# Tuning an antibody Fv against a DUF6465 family protein

The target is a DUF6465 family protein from Anaerostipes, or possibly one domain of it.

Target sequence: YKEKISSGKYFHNVLCLSEAKGMDINMKIYTEVQFQSHNVLVADVEKTVKEDIKSKGVKLNSLSSLEIYYQPENLSVFYVAKAKDGTSISNDEPLSIE

Starting Fv: VH: QVQLVQSGAEVKKPGSSVKVSCKASGGSIKFQAISWVRQAPGQGLEWMGWIFLILDKTNYAQKFQGRVIITADESSNTAYMELNSLKSEDTAVYYCAKTSLYIITPSGGLESGYFSIWGQGTMVTVSS VL: DIVLTQTPLSLPVSLGDQASISCRSSQSLVSSYGGTALHWYLQKPGQSPKLLIYKASNRFSGVPDRFSGSGSGTDFTLKISRVEAEDLGVYFCSQSLADSPITFGAGTKLELK

Predicted structure:
Amino acid sequence: YKEKISSGKYFHNVLCLSEAKGMDINMKIYTEVQFQSHNVLVADVEKTVKEDIKSKGVKLNSLSSLEIYYQPENLSVFYVAKAKDGTSISNDEPLSIE
Amino acid sequence: QVQLVQSGAEVKKPGSSVKVSCKASGGSIKFQAISWVRQAPGQGLEWMGWIFLILDKTNYAQKFQGRVIITADESSNTAYMELNSLKSEDTAVYYCAKTSLYIITPSGGLESGYFSIWGQGTMVTVSS
Amino acid sequence: DIVLTQTPLSLPVSLGDQASISCRSSQSLVSSYGGTALHWYLQKPGQSPKLLIYKASNRFSGVPDRFSGSGSGTDFTLKISRVEAEDLGVYFCSQSLADSPITFGAGTKLELK
Repeated sequence: YKEKISSGKYFHNVLCLSEAKGMDINMKIYTEVQFQSHNVLVADVEKTVKEDIKSKGVKLNSLSSLEIYYQPENLSVFYVAKAKDGTSISNDEPLSIE
Repeated sequence: QVQLVQSGAEVKKPGSSVKVSCKASGGSIKFQAISWVRQAPGQGLEWMGWIFLILDKTNYAQKFQGRVIITADESSNTAYMELNSLKSEDTAVYYCAKTSLYIITPSGGLESGYFSIWGQGTMVTVSS
Repeated sequence: DIVLTQTPLSLPVSLGDQASISCRSSQSLVSSYGGTALHWYLQKPGQSPKLLIYKASNRFSGVPDRFSGSGSGTDFTLKISRVEAEDLGVYFCSQSLADSPITFGAGTKLELK
């Protein structure tokens, strides 16, 4: 089985799991989308979406899921949030990340 | 900034079907709720239904259930309304419109859904 | 269905007049999500409708400030402070309360005397 898997990923993943286990509890993760000359933190995209949801009078703790669609070519964000009662909330205009 | 351009006028016989197109520009139709509204000559406005492609959801007014099919195609950025079993009373101008403020109830209702951008309209005439 | 009753059905005016158009709903249009689910449109001859006022009192982008909307619950008013020739046409109110299908009033024709 190992001979058919040319992935150093298997050995790399095992080593990363044993080294990172203790750090994952305290580790802060930054995810940045880099597109052309525009670098955007995923946390900033998420913050922008949460602010839009709150501006509509929707409490974040009423939500069961949030799907975010970031379009880096336009620096635009769309979302679909689903509330626990089955209501869907989305934006009617693109949100700008600029 | 979204713009909606509809297909041209059509003349149809009773019992046939019509399919009207509504092409969006200035934004992706995937993220737009598109409604269809009709207006018979000299009459008021009548909402027919909407599609919201990102939710994979449609909703039809009860009057049109079973006769109307609203679809959208992301790749062509176009929404469609097909009305089957046409009658002379279906003679009207058919509009597509961007529906704003997307709060959608479990029953498929649109809270505070207003029509911010309208297509130019498509005249459909049903006559023998 | 929620019935919207517009009065008057025809409103003759002179240019420069103030105009007032009423829309009454068969039930309250107060939204569970805040605001009021009543909207106003103008349809000029040979044109598609255009949004004027959304959620009772908010002017849509590019709408002149001579247009104002007011009201709450079941009674709503659209006012034009000084009628211009470009304001002539048919005005519709519409409601979009979440538990009901979207409906329109029958329209009010604003026309010259």

Numbering runs sequentially along each chain, not by an antibody scheme. The site is mostly β-strand. Target Tyr69, Phe78 and Val80 form a hydrophobic patch under CDR-H1 and CDR-H2, while CDR-H3 pairs with the backbone of target Ser88 and Ser90 and reaches an acidic loop carrying Asp92 and Glu93. All structures and effects here are computed predictions, not measurements.

Each step modifies the reference, meaning the best design so far.

## 1. Heavy-chain Tyr102

With tryptophan in place of Tyr102, the binder is predicted to engage the target about as tightly as the starting reference. The backbone hydrogen bond to target Ser90 survives, while packing shifts from Ser90, Asn91 and Asp92 to Lys56. It looks like an even trade, and tyrosine stays.

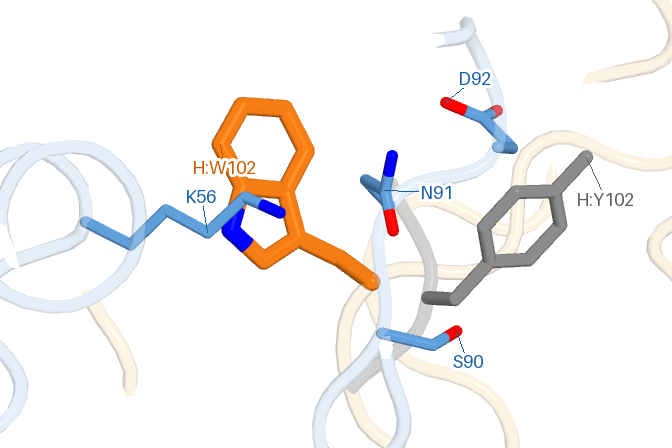
Tryptophan (orange) replaces heavy-chain Tyr102 (gray), with target Lys56, Ser90, Asn91 and Asp92 in blue. The close-ups each come from a single predicted structure, whose polar contacts are dashed; the description keeps to bonds found in a majority of the models.

## 2. Heavy-chain Leu101

The variant with histidine in place of Leu101 performs better than the reference in the model. Leucine offers only a backbone hydrogen bond to target Asp92; histidine hydrogen-bonds to Ser90 and lies against both residues. A polar ring probably suits this polar surface better. Heavy-chain Pro106 also picks up target Thr87, and the change is carried forward.

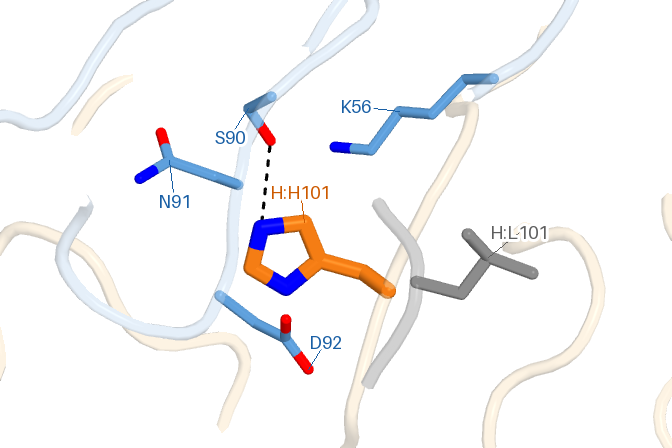
Histidine replaces heavy-chain Leu101, with target Lys56, Ser90, Asn91 and Asp92.

## 3. Light-chain Tyr33

For tryptophan in place of Tyr33, predicted affinity is essentially unaltered. Either ring at this CDR-L1 position rests on target Thr87, and the larger one finds no additional partner. The reference stands.

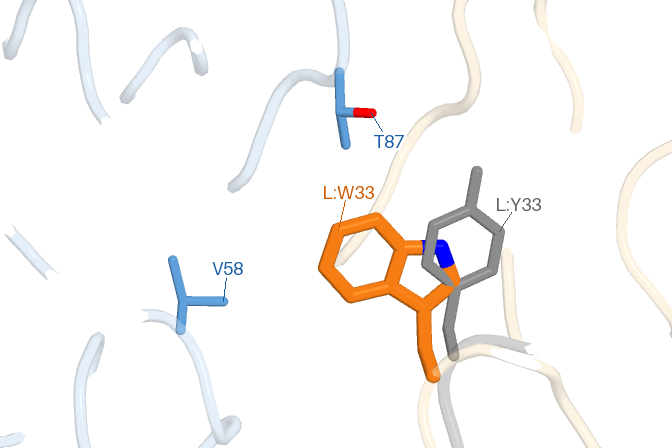
Tryptophan replaces light-chain Tyr33, with target Val58 and Thr87.

## 4. Heavy-chain Phe31

With asparagine in place of Phe31, computed affinity falls sharply. This CDR-H1 phenylalanine sits against target Tyr69 and Phe78, where a small amide is presumably a poor substitute. The variant cannot be placed reliably on the target, so its contacts are unknown. Phenylalanine stays.

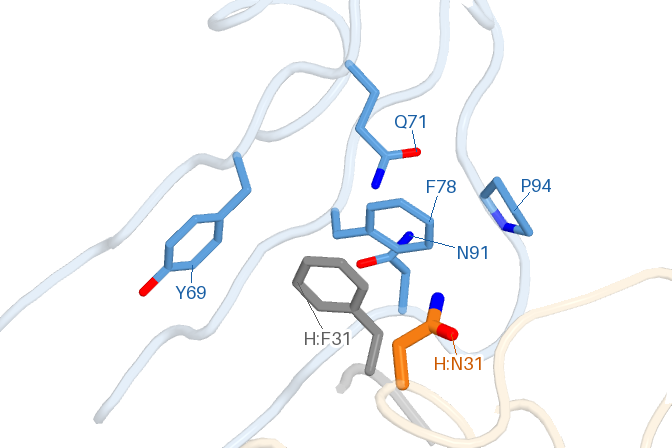
Asparagine replaces heavy-chain Phe31, with target Tyr69, Gln71 and Phe78.

## 5. Heavy-chain Phe52

Glutamine in place of Phe52 is predicted to be detrimental to binding. The CDR-H2 ring only grazes target Ser90, whereas glutamine hydrogen-bonds to it. Target Asp92 also gains a hydrogen bond from heavy-chain Gln32 and a salt bridge from heavy-chain Lys98. These gains do not explain the loss, and the change is dropped.

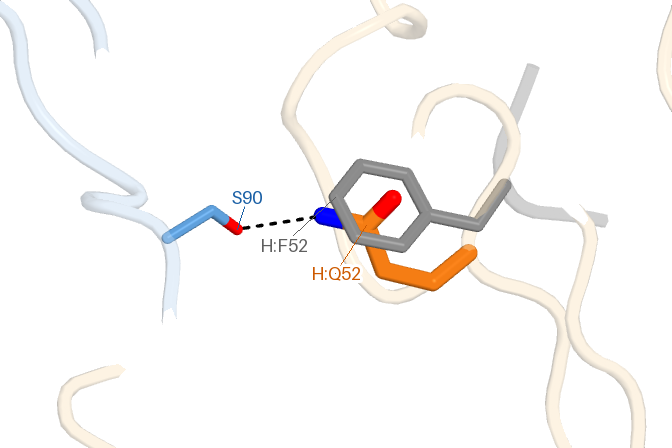
Glutamine replaces heavy-chain Phe52, with target Ser90.

## 6. Heavy-chain Pro106

The binder bearing methionine in place of Pro106 is expected to hold the target about as tightly as the reference does. Proline contacts target Gly86 and Thr87, methionine only Gly86, which suggests that the Thr87 contact matters little here. Proline remains.

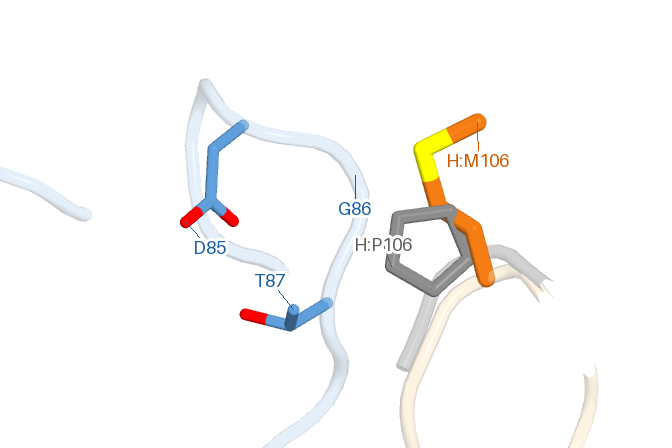
Methionine replaces heavy-chain Pro106, with target Asp85, Gly86 and Thr87.

## 7. Heavy-chain Tyr102

With serine in place of Tyr102, the variant is predicted to outperform the reference. Tyrosine by now simply leans on target Lys56. Serine hydrogen-bonds to that lysine and recovers the backbone pairing with target Ser90, so a compact polar group seems more useful than a ring. Serine joins His101 in the new reference.

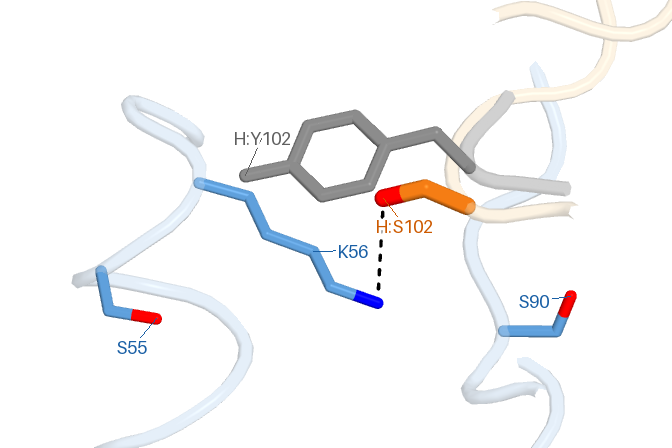
Serine replaces heavy-chain Tyr102, with target Ser55, Lys56 and Ser90.

## 8. Heavy-chain Phe31, Ser100 and Ser102

For threonine in place of Phe31, glycine in place of Ser100 and aspartate in place of Ser102, predicted affinity is severely compromised. Threonine keeps target Phe78 but loses Tyr69, and glycine, like serine, hardly reaches target Asp92. Aspartate forms a salt bridge with target Lys56 but also sits near the like charge of Asp92. Lost packing and repulsion may both contribute, though the changes cannot be separated. None is kept.

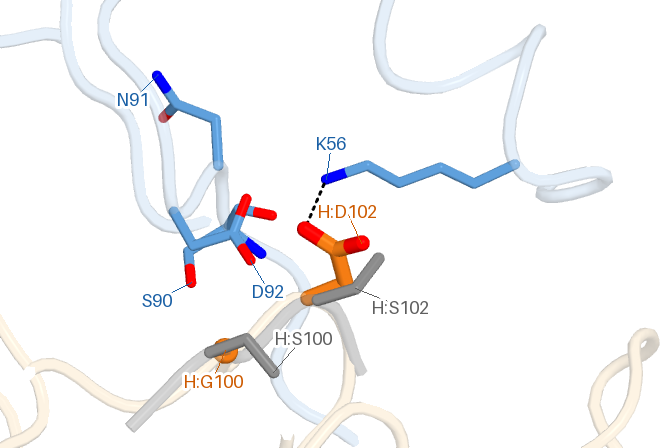
Aspartate and glycine replace heavy-chain Ser102 and Ser100, with target Lys56, Ser90 and Asp92.

## 9. Heavy-chain Gln32, His101 and Ser102

With lysine in place of Gln32, aspartate in place of His101 and isoleucine in place of Ser102, modelled affinity drops steeply. Lysine bonds to the backbone of target Asp92, and isoleucine rests against that residue. However, histidine's packing and the side-chain hydrogen bonds to target Ser90 and Lys56 disappear. Those losses may outweigh the gains, but no single change can be blamed. The reference is retained.

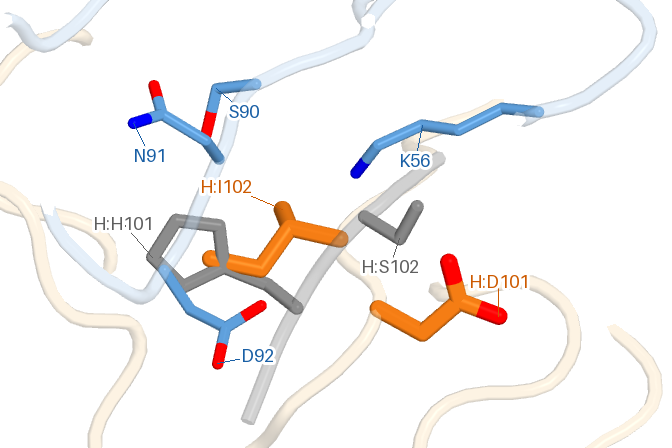
Isoleucine and aspartate replace heavy-chain Ser102 and His101, with target Lys56, Ser90 and Asp92.

## 10. Heavy-chain Ile103

Asparagine in place of Ile103 is predicted to be strongly detrimental to binding. Isoleucine brushes target Lys56, Val58, Thr87, Ser88 and Ile89; asparagine reaches only Ser88 and Ile89. Nearby, heavy-chain His101 loses packing on target Asn91 and Asp92, and heavy-chain Ser102 loses its bond to Lys56. Isoleucine stays: light as its contacts are, it may seat this whole stretch of CDR-H3.

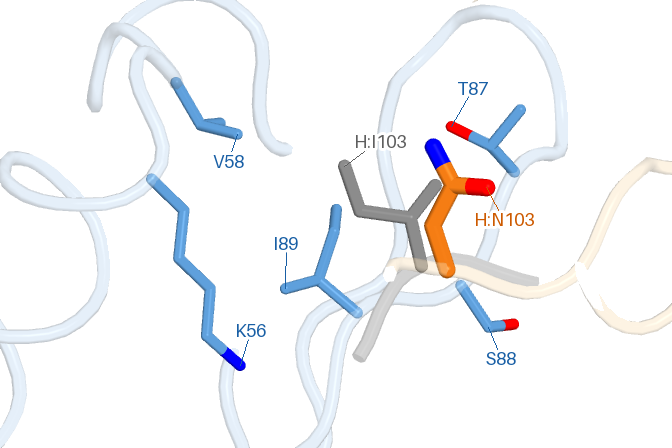
Asparagine replaces heavy-chain Ile103, with target Lys56, Val58, Thr87, Ser88 and Ile89.

## 11. Heavy-chain Leu55, Ser100 and His101

With phenylalanine in place of both Leu55 and His101, and glycine in place of Ser100, the binder is predicted to engage far less tightly than the reference. Position 55 adds target Ser88 to its Val80 contact, and position 100 remains peripheral. The ring at 101 still packs but cannot make histidine's hydrogen bond to target Ser90, while heavy-chain Ser102 loses its bonds to target Lys56 and Ser90. Disruption of this polar network is a plausible cause, and the set is discarded.

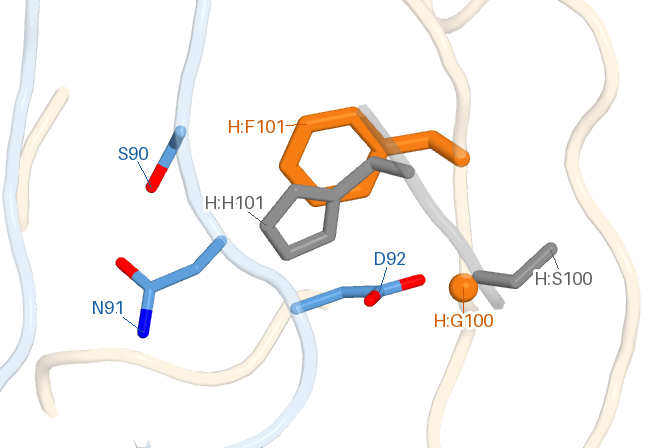
Phenylalanine and glycine replace heavy-chain His101 and Ser100, with target Ser90, Asn91 and Asp92.

## 12. Light-chain Tyr33

The variant with phenylalanine in place of Tyr33 performs on par with the reference in the model. A glancing contact with target Thr87 fades, and heavy-chain His101 gains a hydrogen bond to the backbone of target Asn91. The hydroxyl appears dispensable, but the change is not adopted.

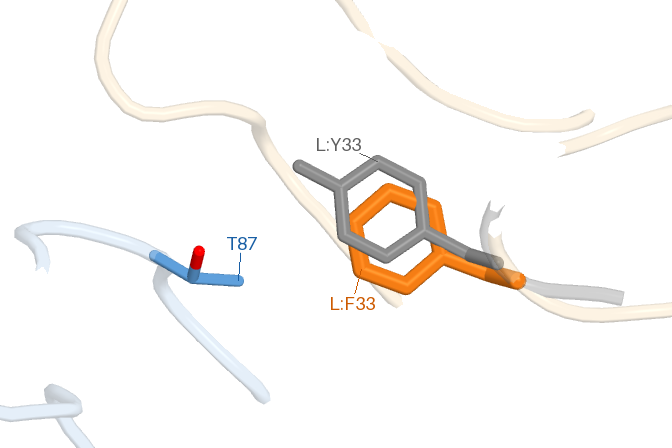
Phenylalanine replaces light-chain Tyr33, with target Thr87 and the old binder overlaid on the new pose.

## 13. Heavy-chain Phe31

For tryptophan in place of Phe31, computed affinity is compromised. The indole still meets target Tyr69 and Phe78, but heavy-chain Ile54 comes off Tyr69 and heavy-chain His101 off target Asn91. The extra bulk may shift the fit, although it costs less than asparagine did. Phenylalanine is kept.

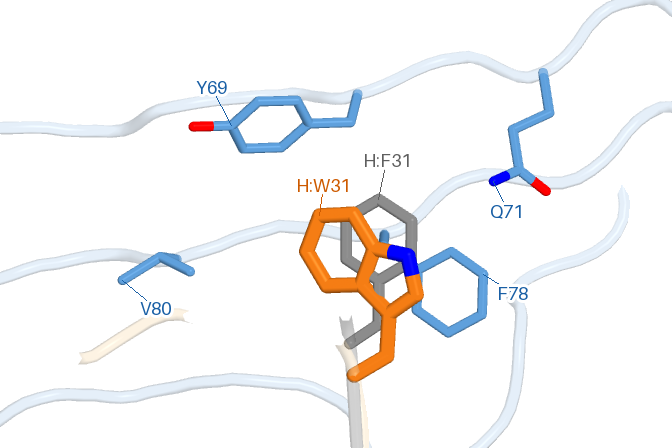
Tryptophan replaces heavy-chain Phe31, with target Tyr69, Gln71, Phe78 and Val80.

## 14. Heavy-chain Phe31, Ser100 and Ser102

With leucine in place of Phe31 and arginine in place of both Ser100 and Ser102, predicted affinity plunges. No dependable arrangement of the complex emerges, so any explanation is tentative. The changes remove the aromatic partner of target Tyr69 and Phe78 and put a long, positive side chain where serine bonds to target Lys56. The reference stands.

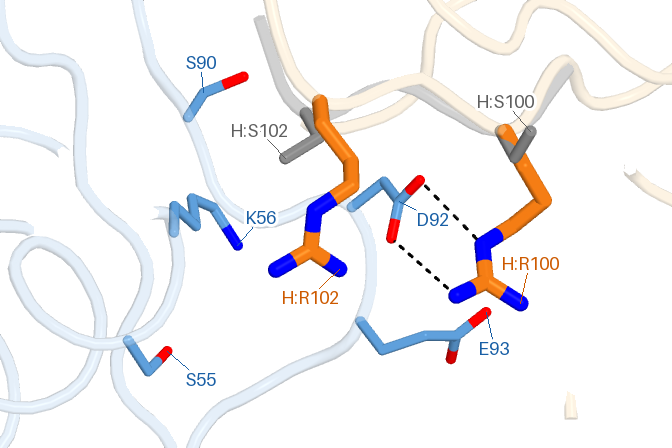
Arginines replace heavy-chain Ser102 and Ser100, with target Lys56, Ser90, Asp92 and Glu93.

## 15. Heavy-chain Phe52 and Ile104, light-chain Tyr33

Together, glycine in place of Phe52, valine in place of Ile104 and tryptophan in place of Tyr33 are predicted to benefit binding. Glycine makes no lasting contact, valine keeps the backbone bond to target Ser88 without isoleucine's packing, and tryptophan settles on target Thr87.

Heavy-chain His101 gives up some packing, moves its side-chain hydrogen bond from target Ser90 to Asp92, and holds Ser90 through its backbone. The backbone of heavy-chain Ser102 also bonds to Asp92. CDR-H3 may be better seated, but no one change can take the credit; tryptophan alone was neutral earlier. All three are carried forward.

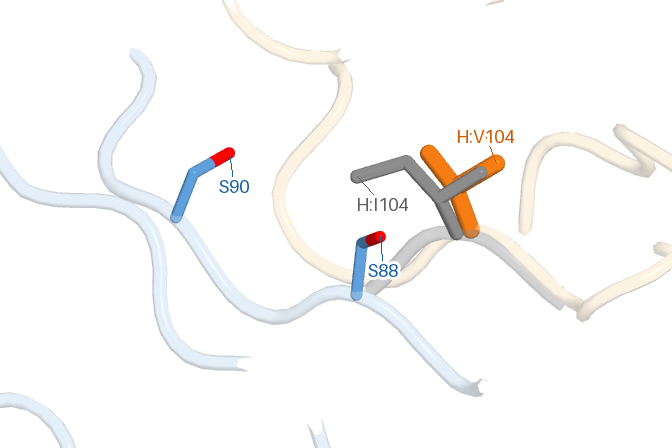
Valine replaces heavy-chain Ile104, with target Ser88 and Ser90.

## 16. Heavy-chain Val104

The binder bearing lysine in place of Val104 is expected to engage far less tightly than the reference. Lysine keeps the backbone bond to target Ser88 and adds packing there, while heavy-chain Lys30 reaches target Tyr69. The contacts do not account for the drop, though partial burial of a charge might. Valine stays.

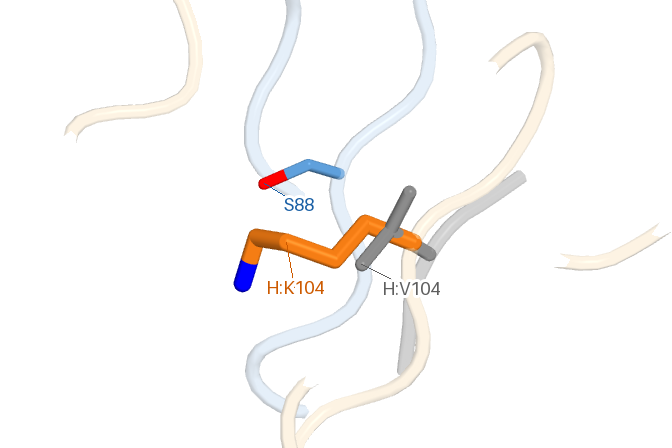
Lysine replaces heavy-chain Val104, with target Ser88.

## 17. Heavy-chain Ser102

With asparagine in place of Ser102, the variant is predicted to perform on par with the reference. Asparagine preserves the hydrogen bond to target Lys56 and the backbone pairing with Ser90, and reaches Asp92 through its side chain instead of its backbone. Another small, neutral polar residue apparently does the same job. Serine remains.

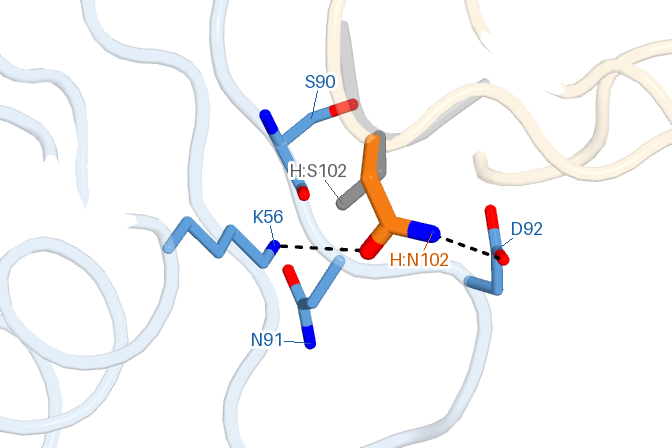
Asparagine replaces heavy-chain Ser102, with target Lys56, Ser90, Asn91 and Asp92.

## 18. Heavy-chain Ser100

For alanine in place of Ser100, modelled affinity is essentially unaltered. Both residues merely skim target Asp92, so the hydroxyl probably contributes little. The reference keeps serine.

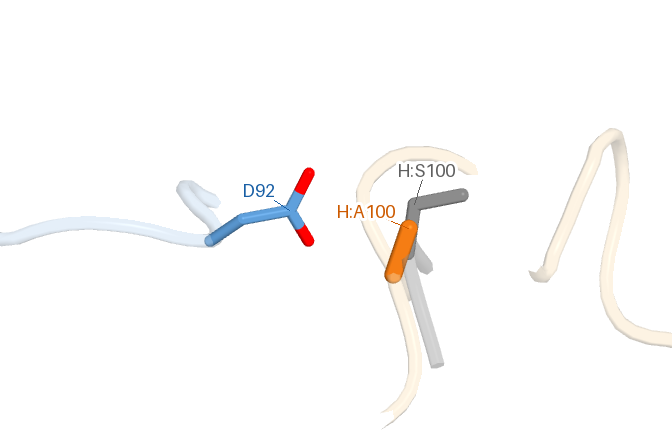
Alanine replaces heavy-chain Ser100, with target Asp92.

## The final design and what the target favors

The best design is the one from step 15, predicted to be far better than the start, with a confidently modelled interface. It carries heavy-chain Gly52, His101, Ser102 and Val104, and light-chain Trp33.

Final Fv: VH: QVQLVQSGAEVKKPGSSVKVSCKASGGSIKFQAISWVRQAPGQGLEWMGWIGLILDKTNYAQKFQGRVIITADESSNTAYMELNSLKSEDTAVYYCAKTSHSIVTPSGGLESGYFSIWGQGTMVTVSS VL: DIVLTQTPLSLPVSLGDQASISCRSSQSLVSSWGGTALHWYLQKPGQSPKLLIYKASNRFSGVPDRFSGSGSGTDFTLKISRVEAEDLGVYFCSQSLADSPITFGAGTKLELK

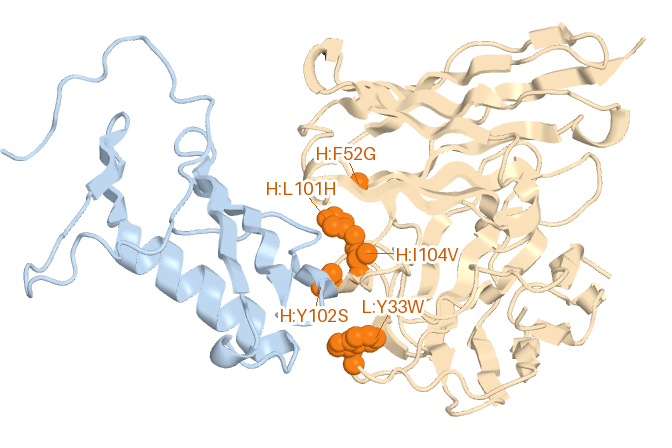
The final complex, with the target pale blue, the binder pale orange and side chains that differ from the start as orange spheres.

The predictions favor hydrophobic cover for target Tyr69, Phe78 and Val80, supplied by heavy-chain Phe31, Ile54 and Leu55. Phenylalanine is the best residue tried at 31, ahead of both a larger ring and a small amide.

They also favor a CDR-H3 whose backbone pairs with target Ser88 and Ser90, with heavy-chain Lys98 bridging to target Glu93. Along this loop, the preference is for hydrogen-bonding histidine at 101, serine or asparagine at 102 to meet target Lys56, hydrophobic isoleucine at 103 against target Ile89, and a branched nonpolar residue at 104. Heavy-chain positions 100 and 106 and light-chain position 33 tolerate the single changes tried.

In the heavy chain, the predictions argue against glutamine at 52, asparagine at 103 and lysine at 104. Charges at 100 through 102 also deserve caution, although they appear only in combination with other changes.